# Substitutions in a minibinder against an Activator of Hsp90 ATPase domain protein

The target was the Activator of Hsp90 ATPase N-terminal domain-containing protein from Pleosporineae.

Target sequence: MSLKASIDIAAPPAAVRAKFLDFAALPSYTRAFESIASPRPGTELAKGDSVTVKLANSPAFTGVIQQNTPALFSWTGSLPFIFTGTHQFRFEPSEKNPGGTLFVQEEAFSGALSPLMGENLVARGLGFREKTRAAWEGFNADLKGVCEREAAGTKA

Starting minibinder: GLTAEEAKRILRREAERYGVSDEILEALLSIVQFLFGDDDSISDEFRRELVEFLIEVIKEAARQ

Co-folded model of the target and the binder:
Amino acid sequence: MSLKASIDIAAPPAAVRAKFLDFAALPSYTRAFESIASPRPGTELAKGDSVTVKLANSPAFTGVIQQNTPALFSWTGSLPFIFTGTHQFRFEPSEKNPGGTLFVQEEAFSGALSPLMGENLVARGLGFREKTRAAWEGFNADLKGVCEREAAGTKA
Amino acid sequence: GLTAEEAKRILRREAERYGVSDEILEALLSIVQFLFGDDDSISDEFRRELVEFLIEVIKEAARQ
Repeated sequence: MSLKASIDIAAPPAAVRAKFLDFAALPSYTRAFESIASPRPGTELAKGDSVTVKLANSPAFTGVIQQNTPALFSWTGSLPFIFTGTHQFRFEPSEKNPGGTLFVQEEAFSGALSPLMGENLVARGLGFREKTRAAWEGFNADLKGVCEREAAGTKA
Repeated sequence: GLTAEEAKRILRREAERYGVSDEILEALLSIVQFLFGDDDSISDEFRRELVEFLIEVIKEAARQ
């Protein structure tokens, strides 16, 4: 099972990635993350490194880095047997804004909780997929705002 | 109908009964808050089905 949300950002992929991986700055532009605690600068994280992620109004969890490239940052969060989610943050070239970024959040789910993300009648009635997508869209808009504001400042 | 606080109390009781970790319990409580906390459009039937589903997750976790 997977879920995806994306936004076009009028800033180069490298700039968007650098802003996102500056974890200390997250609270200055978004309420989606309280913190991402990292053992080293986000650009230096490697597969197998761990971060501690604190979302607003949620318990902290450990994310184990899977990839960290110019186009893709991903981690896996898990509770054994209960839930495994591999989350991707992608920094793709934008087709709408030449030189800009299509920023994508996507996560694949497995484990005992994964039926909540399904398309069965009960999962749809609970709205977990829609609420999750809305939360990701909110962060995406915050990231767009700060990146475009900084890009405009650089050109001034 | 079933409130988020009532659902959380049920889950805390079942987690203690079956002996699951606080980490698992906190994750389940956060799901309840995420779905019920601000949204009164979810029917009482779906709320109760979520709680029963999460109780089964607690029981399954306890068997590991």

All structures and binding outcomes below came from computation, and none was measured.

## Candidate 1: E26D+I31V+L35Y

Predicted engagement of the target by the E26D+I31V+L35Y variant waned sharply. In the binder's second helix, E26 had grazed target P59, I31 had rested against target L113 and L116, and L35 against target L126, F128 and K131. The variant could not be placed reliably. A shorter valine or a bulky, more polar tyrosine may have spoiled the hydrophobic fit, but their effects could not be separated.

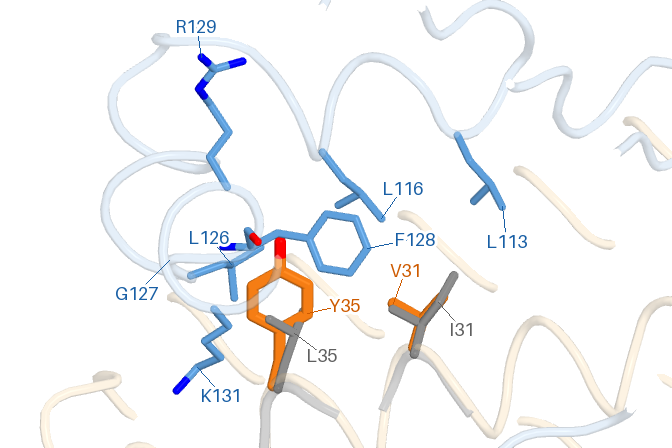
L35Y and I31V overlaid on the parent's pose, with old side chains gray, new ones orange, and target residues including L113, L116, L126 and F128 blue. Dashes in these pictures mark polar contacts in a single prediction; the text counts only contacts that most of the models share.

## Candidate 2: F53I

Carrying F53I, the binder formed a weaker predicted interaction than the parent sequence did. F53, in the binder's third helix, had covered target L113, P115 and L116. Isoleucine yielded no dependable complex, suggesting that hydrophobicity alone could not replace the broad aromatic ring.

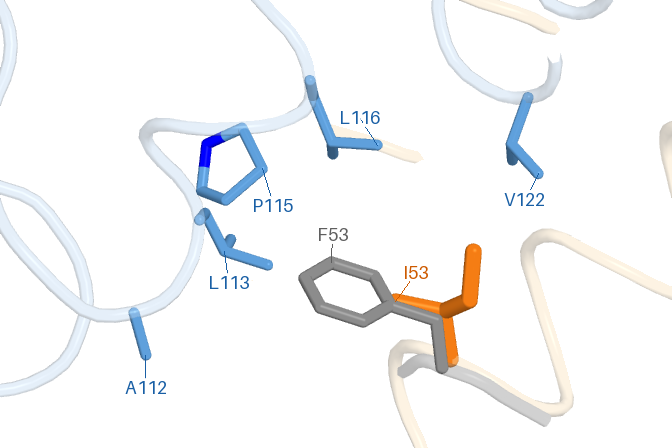
F53I beside target L113, P115 and L116.

## Candidate 3: I42Y

I42Y left the parent sequence as by far the better predicted binder. I42 sat in the loop between the binder's second and third helices, against target L126. With tyrosine, the binding arrangement became uncertain, perhaps because the loop could not accommodate a large ring.

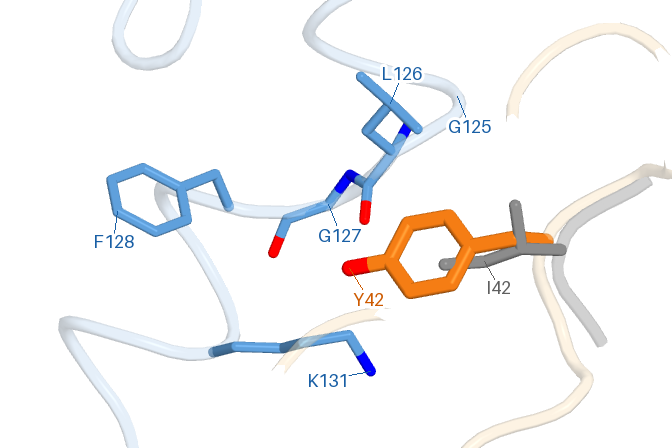
I42Y superimposed on the parent's pose near target G125, L126 and K131.

## Candidate 4: E23F

Upon E23F, the complex was predicted to form less readily. E23, early in the binder's second helix, had leaned on target L79. Phenylalanine might seem a natural partner for leucine, but no trustworthy placement emerged, and the original contact did not explain the loss.

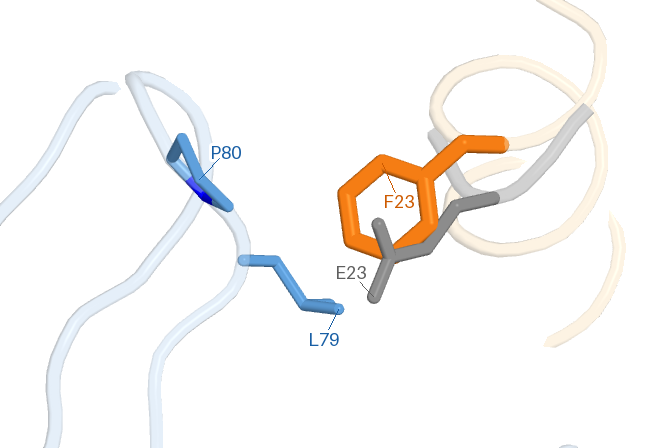
E23F with target L79 and P80.

## Candidate 5: I24L

I24L made the binder's modelled binding far worse. I24, on the binder's second helix, had met target I82 on a strand, whereas the variant had no well-defined position on the target. Leucine only moves the side chain's branch point, so shape probably mattered more than size here.

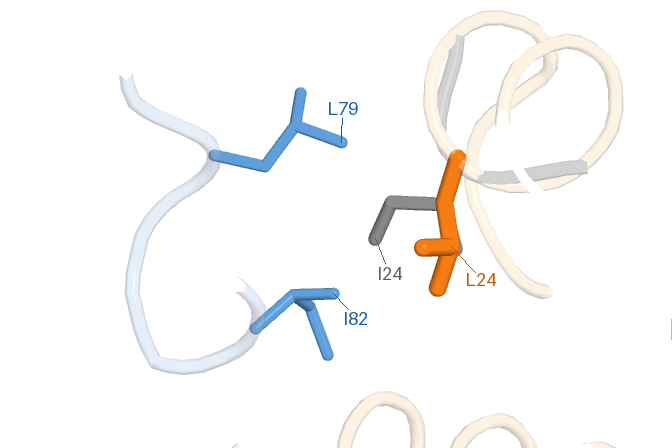
I24L laid over the parent's pose beside target L79 and I82.

## Candidate 6: D39L+E49W+V57F

With D39L+E49W+V57F in place, predicted binding fell steeply. The binder's loop residue D39 had formed a salt bridge with target K131. On its third helix, E49 had skimmed target V122, and V57 had fitted against target A112 and L113. No reliable complex remained. Either losing the charge pair or adding large rings could have been responsible.

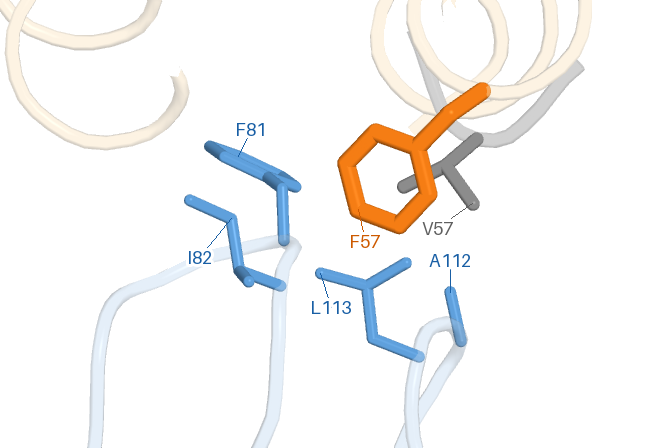
V57F among target F81, I82, A112 and L113.

## Candidate 7: L50W

Modelled engagement of the target by the L50W variant dropped greatly. L50, on the binder's third helix, had spanned target L116 and L126, a good chemical match among leucines. The variant could not be positioned with confidence, plausibly because tryptophan's rigid double ring needed more room than the patch offered.

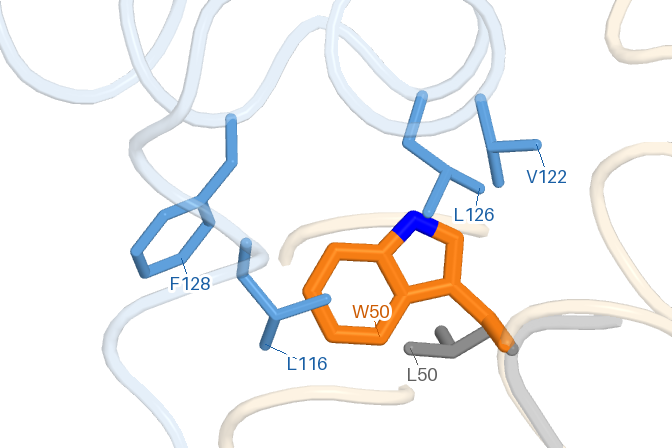
L50W overlaid on the parent's pose with target L116, V122, L126 and F128.

## Candidate 8: F53A

With F53A, the binder's computed interaction was weaker than that of the parent sequence. Alanine removed the ring that had lain across target L113, P115 and L116, and its own contacts could not be established. As with isoleucine, loss of the flat packing surface was a likely cause.

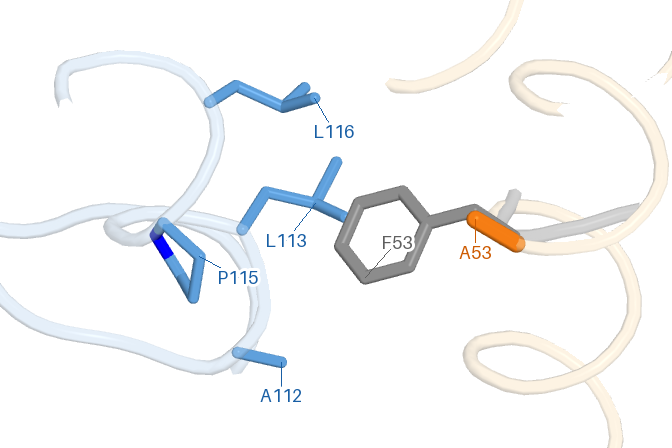
F53A facing target A112, L113, P115 and L116.

## Candidate 9: I42T

The I42T variant outperformed the parent sequence as a predicted binder. Isoleucine had pressed against target L126, while threonine only brushed target L126 and K131, so the contacts did not account for the gain. A small, polar, beta-branched residue may have suited the binder's loop in a way tyrosine had not. I42T was carried forward into the new parent sequence.

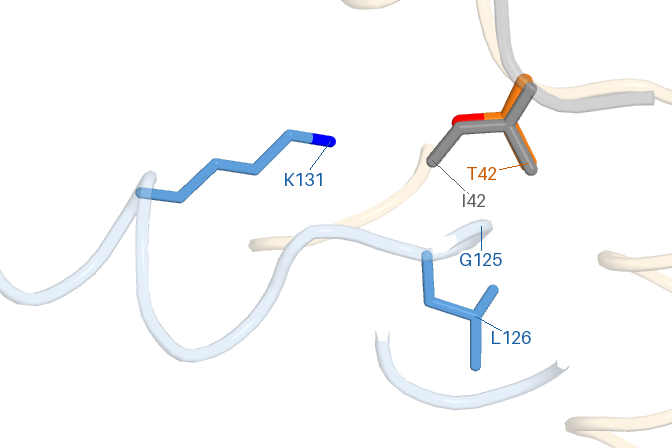
I42T near target G125, L126 and K131.

## Candidate 10: S30D

After S30D, the modelled complex formed much less readily. S30, midway along the binder's second helix, had sat against target P59, and the variant gave no convincing bound structure. Aspartate may have been costly because it brought a charge beside a nonpolar ring that could not compensate for it.

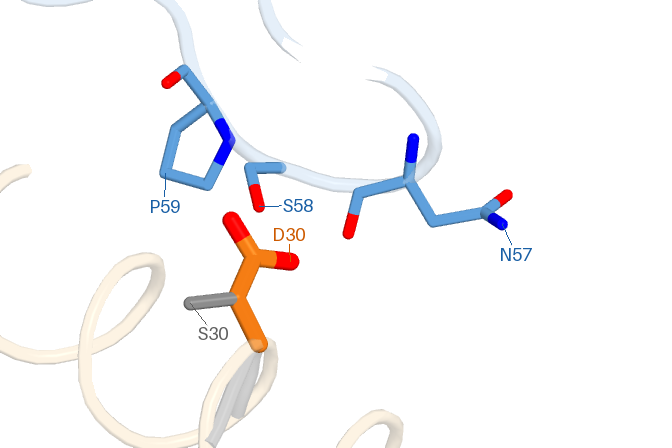
S30D superimposed on the parent's pose by target N57, S58 and P59.

## Candidate 11: V57Y

V57Y was predicted to make the binder bind far worse. The compact valine had nestled against target A112 and L113, and tyrosine left the binder's placement unresolved. Crowding seemed a reasonable explanation, consistent with the earlier combination containing V57F, although only this candidate tested the position alone.

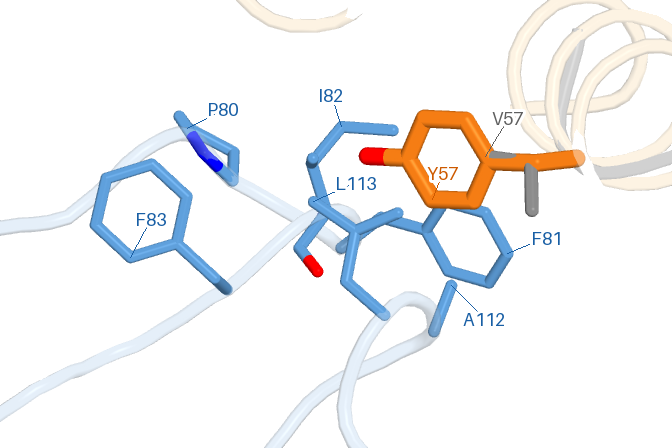
V57Y laid over the parent's pose among target F81, I82, A112 and L113.

## Candidate 12: F53L

With F53L in place, computed binding fell a long way. No credible arrangement replaced the ring's packing against target L113, P115 and L116. Isoleucine, alanine and leucine had each lost to phenylalanine, pointing to a preference for its aromatic shape. The contacts did not reveal why leucine cost the most, and its parent sequence also differed by I42T.

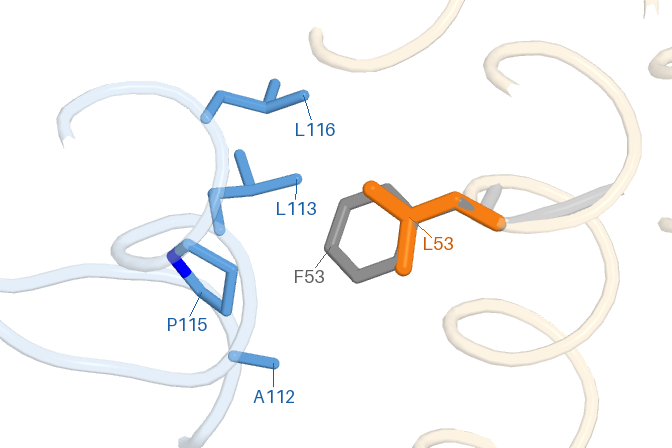
F53L overlaid on the parent's pose against target L113, P115 and L116.

## Candidate 13: A27M+F34N+D39W

Predicted engagement by the A27M+F34N+D39W variant weakened severely. On the binder's second helix, A27 had scarcely reached target P59 and L79, while F34 had lain against target F128, K131 and T132. Binder D39 had paired with target K131. The variant's contacts were indeterminate. Removing both the aromatic packing and the salt bridge could explain the loss, but no substitution was isolated.

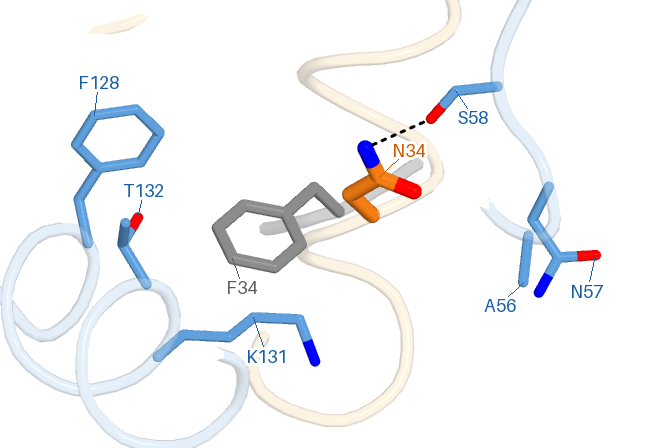
F34N with target F128, K131 and T132.

## Candidate 14: L35M

Carrying L35M, the binder had a weaker modelled interaction than the parent sequence. Methionine kept leucine's contacts with target L126 and F128 and the backbone hydrogen bond to target K131, and added packing against that lysine. Elsewhere, however, binder E26 lost its packing with target P59, and binder E60 and A61 lost theirs with target F81. The longer, more flexible side chain may have shifted how the whole binder sat.

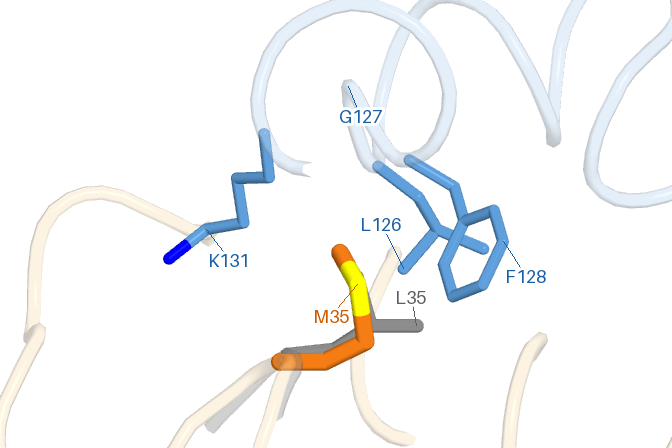
L35M beside target L126, F128 and K131.

## Candidate 15: A27F

A27F produced a better predicted binder than the parent sequence. Where alanine had only grazed target P59 and L79, phenylalanine reached L79, I82 and F83 in the target's strands and L113 in a target helix. It apparently filled an underused hydrophobic space. Binder T42 also gained packing against target L126, while binder E26 lost it against target P59. A27F joined I42T in the parent sequence.

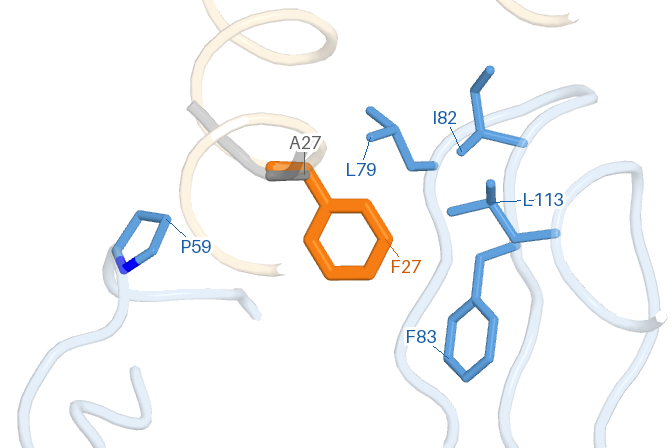
A27F among target L79, I82, F83 and L113.

## Candidate 16: I24A

Upon I24A, the complex was expected to form about as readily as before. Isoleucine's packing against target L79 and I82 dwindled to a light touch. Binder F27 lost target I82 and binder T42 lost target L126, but binder V57 and A61 picked up target I82, and binder E26 regained target P59. This redistribution may have offset the smaller side chain. The contrast with I24L suggested that a gap was easier to absorb than a mismatched shape, though leucine had been tried without F27. I24A was not retained.

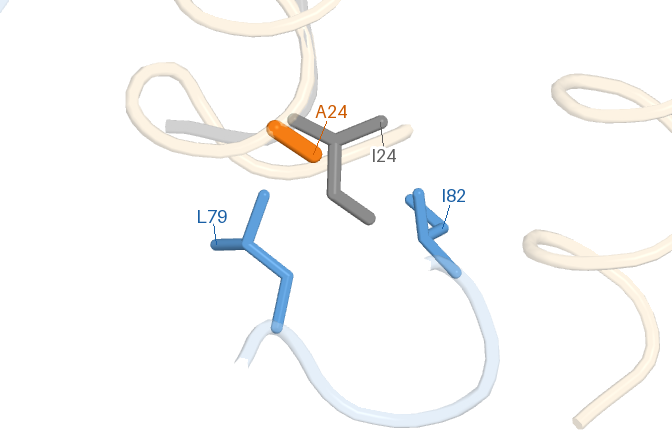
I24A next to target L79 and I82.

## Candidate 17: S30H

S30H made essentially no difference to predicted binding. Histidine preserved serine's contact with target P59, added packing against target S58 and hydrogen-bonded to the backbone of target N57. These extra contacts brought no evident benefit, but tolerance of a larger residue suggested that aspartate's problem had been charge more than size. The parent sequence kept S30.

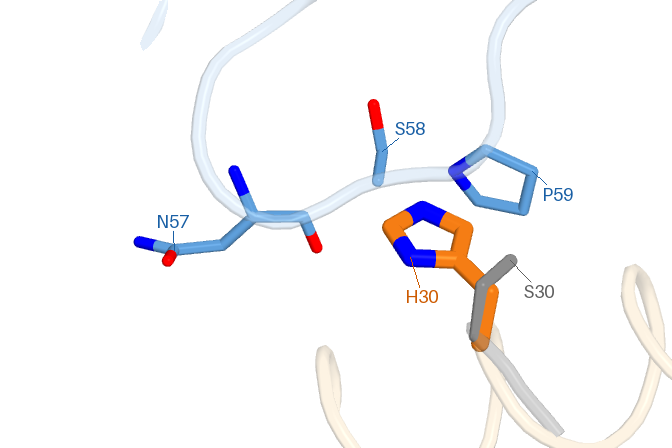
S30H alongside target N57, S58 and P59.

## Candidate 18: I31L

With I31L in place, modelled binding stayed roughly level. In this parent sequence, I31 rested on target L113. Leucine extended to target L116 and F128 as well, but binder L35 lost its packing against target L126. The gain and loss may have cancelled, and the substitution was not carried forward.

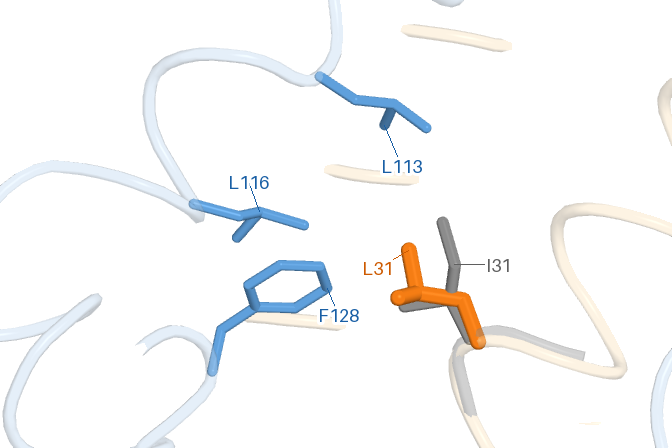
I31L with target L113, L116 and F128.

## Candidate 19: F36L+T42I+E49A

Predicted engagement of the target by the F36L+T42I+E49A variant intensified. F36, at the end of the binder's second helix, had made no consistent target contact, whereas leucine lightly touched target L126. Binder position 42 stayed against target L126, and position 49 against target V122. Binder D39 gained packing with target K131, while binder L35 lost its backbone hydrogen bond to that lysine and binder F46 lost target L126.

Alanine favors helices and removed a charge beside a hydrophobic target residue, which may have helped, but no single substitution could be credited. In particular, the result did not show that reversing I42T was useful in itself. All three substitutions were kept.

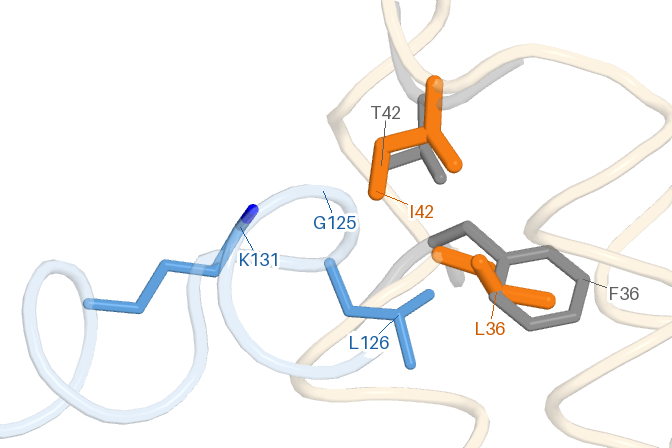
T42I and F36L near target G125, L126 and K131.

## The resulting design

Candidate 19 was the best design overall, with far better predicted binding than the start and a confidently modelled interface. Because position 42 had returned to isoleucine, its net change was A27F+F36L+E49A.

Final sequence: GLTAEEAKRILRREAERYGVSDEILEFLLSIVQFLLGDDDSISDEFRRALVEFLIEVIKEAARQ

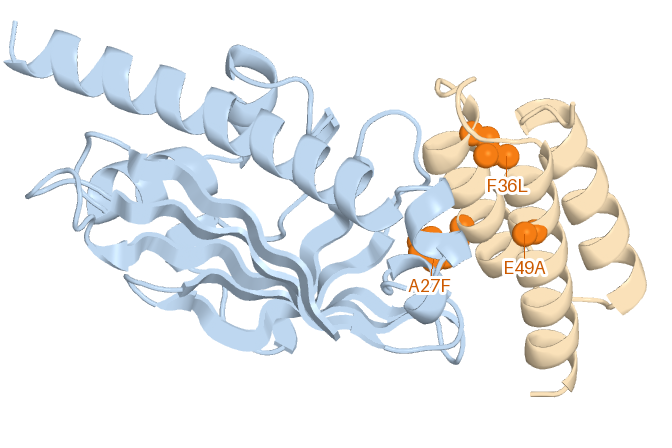
The whole final complex, with the target pale blue, the binder pale orange and side chains that differ from the start as orange spheres.

## What the target wanted from a binder

The predictions favored a mostly hydrophobic face built from the binder's second and third helices. The clearest preferences were for phenylalanine at binder position 27, reaching target L79, I82, F83 and L113, and at 53, covering target L113, P115 and L116. Around these rings, they favored aliphatic residues on the binder: L35 and L50 near target L126, V57 against target A112 and L113, and either isoleucine or leucine at 31.

The best model also retained binder F34 against target F128 and the salt bridge from binder D39 to target K131, although these positions, like binder 36 and 49, were changed only in combinations. Binder position 42 accommodated threonine or isoleucine, 30 took serine or histidine, and 24 took isoleucine or, with F27 present, alanine.

On the binder, the predictions argued against the large aromatics tried at 23, 42, 50 and 57, aliphatic replacements for F53, aspartate at 30, leucine at 24 and methionine at 35. Added bulk paid off most clearly where a small side chain had fallen short of a hydrophobic patch, and it usually hurt predicted binding where the existing residue already packed against the target.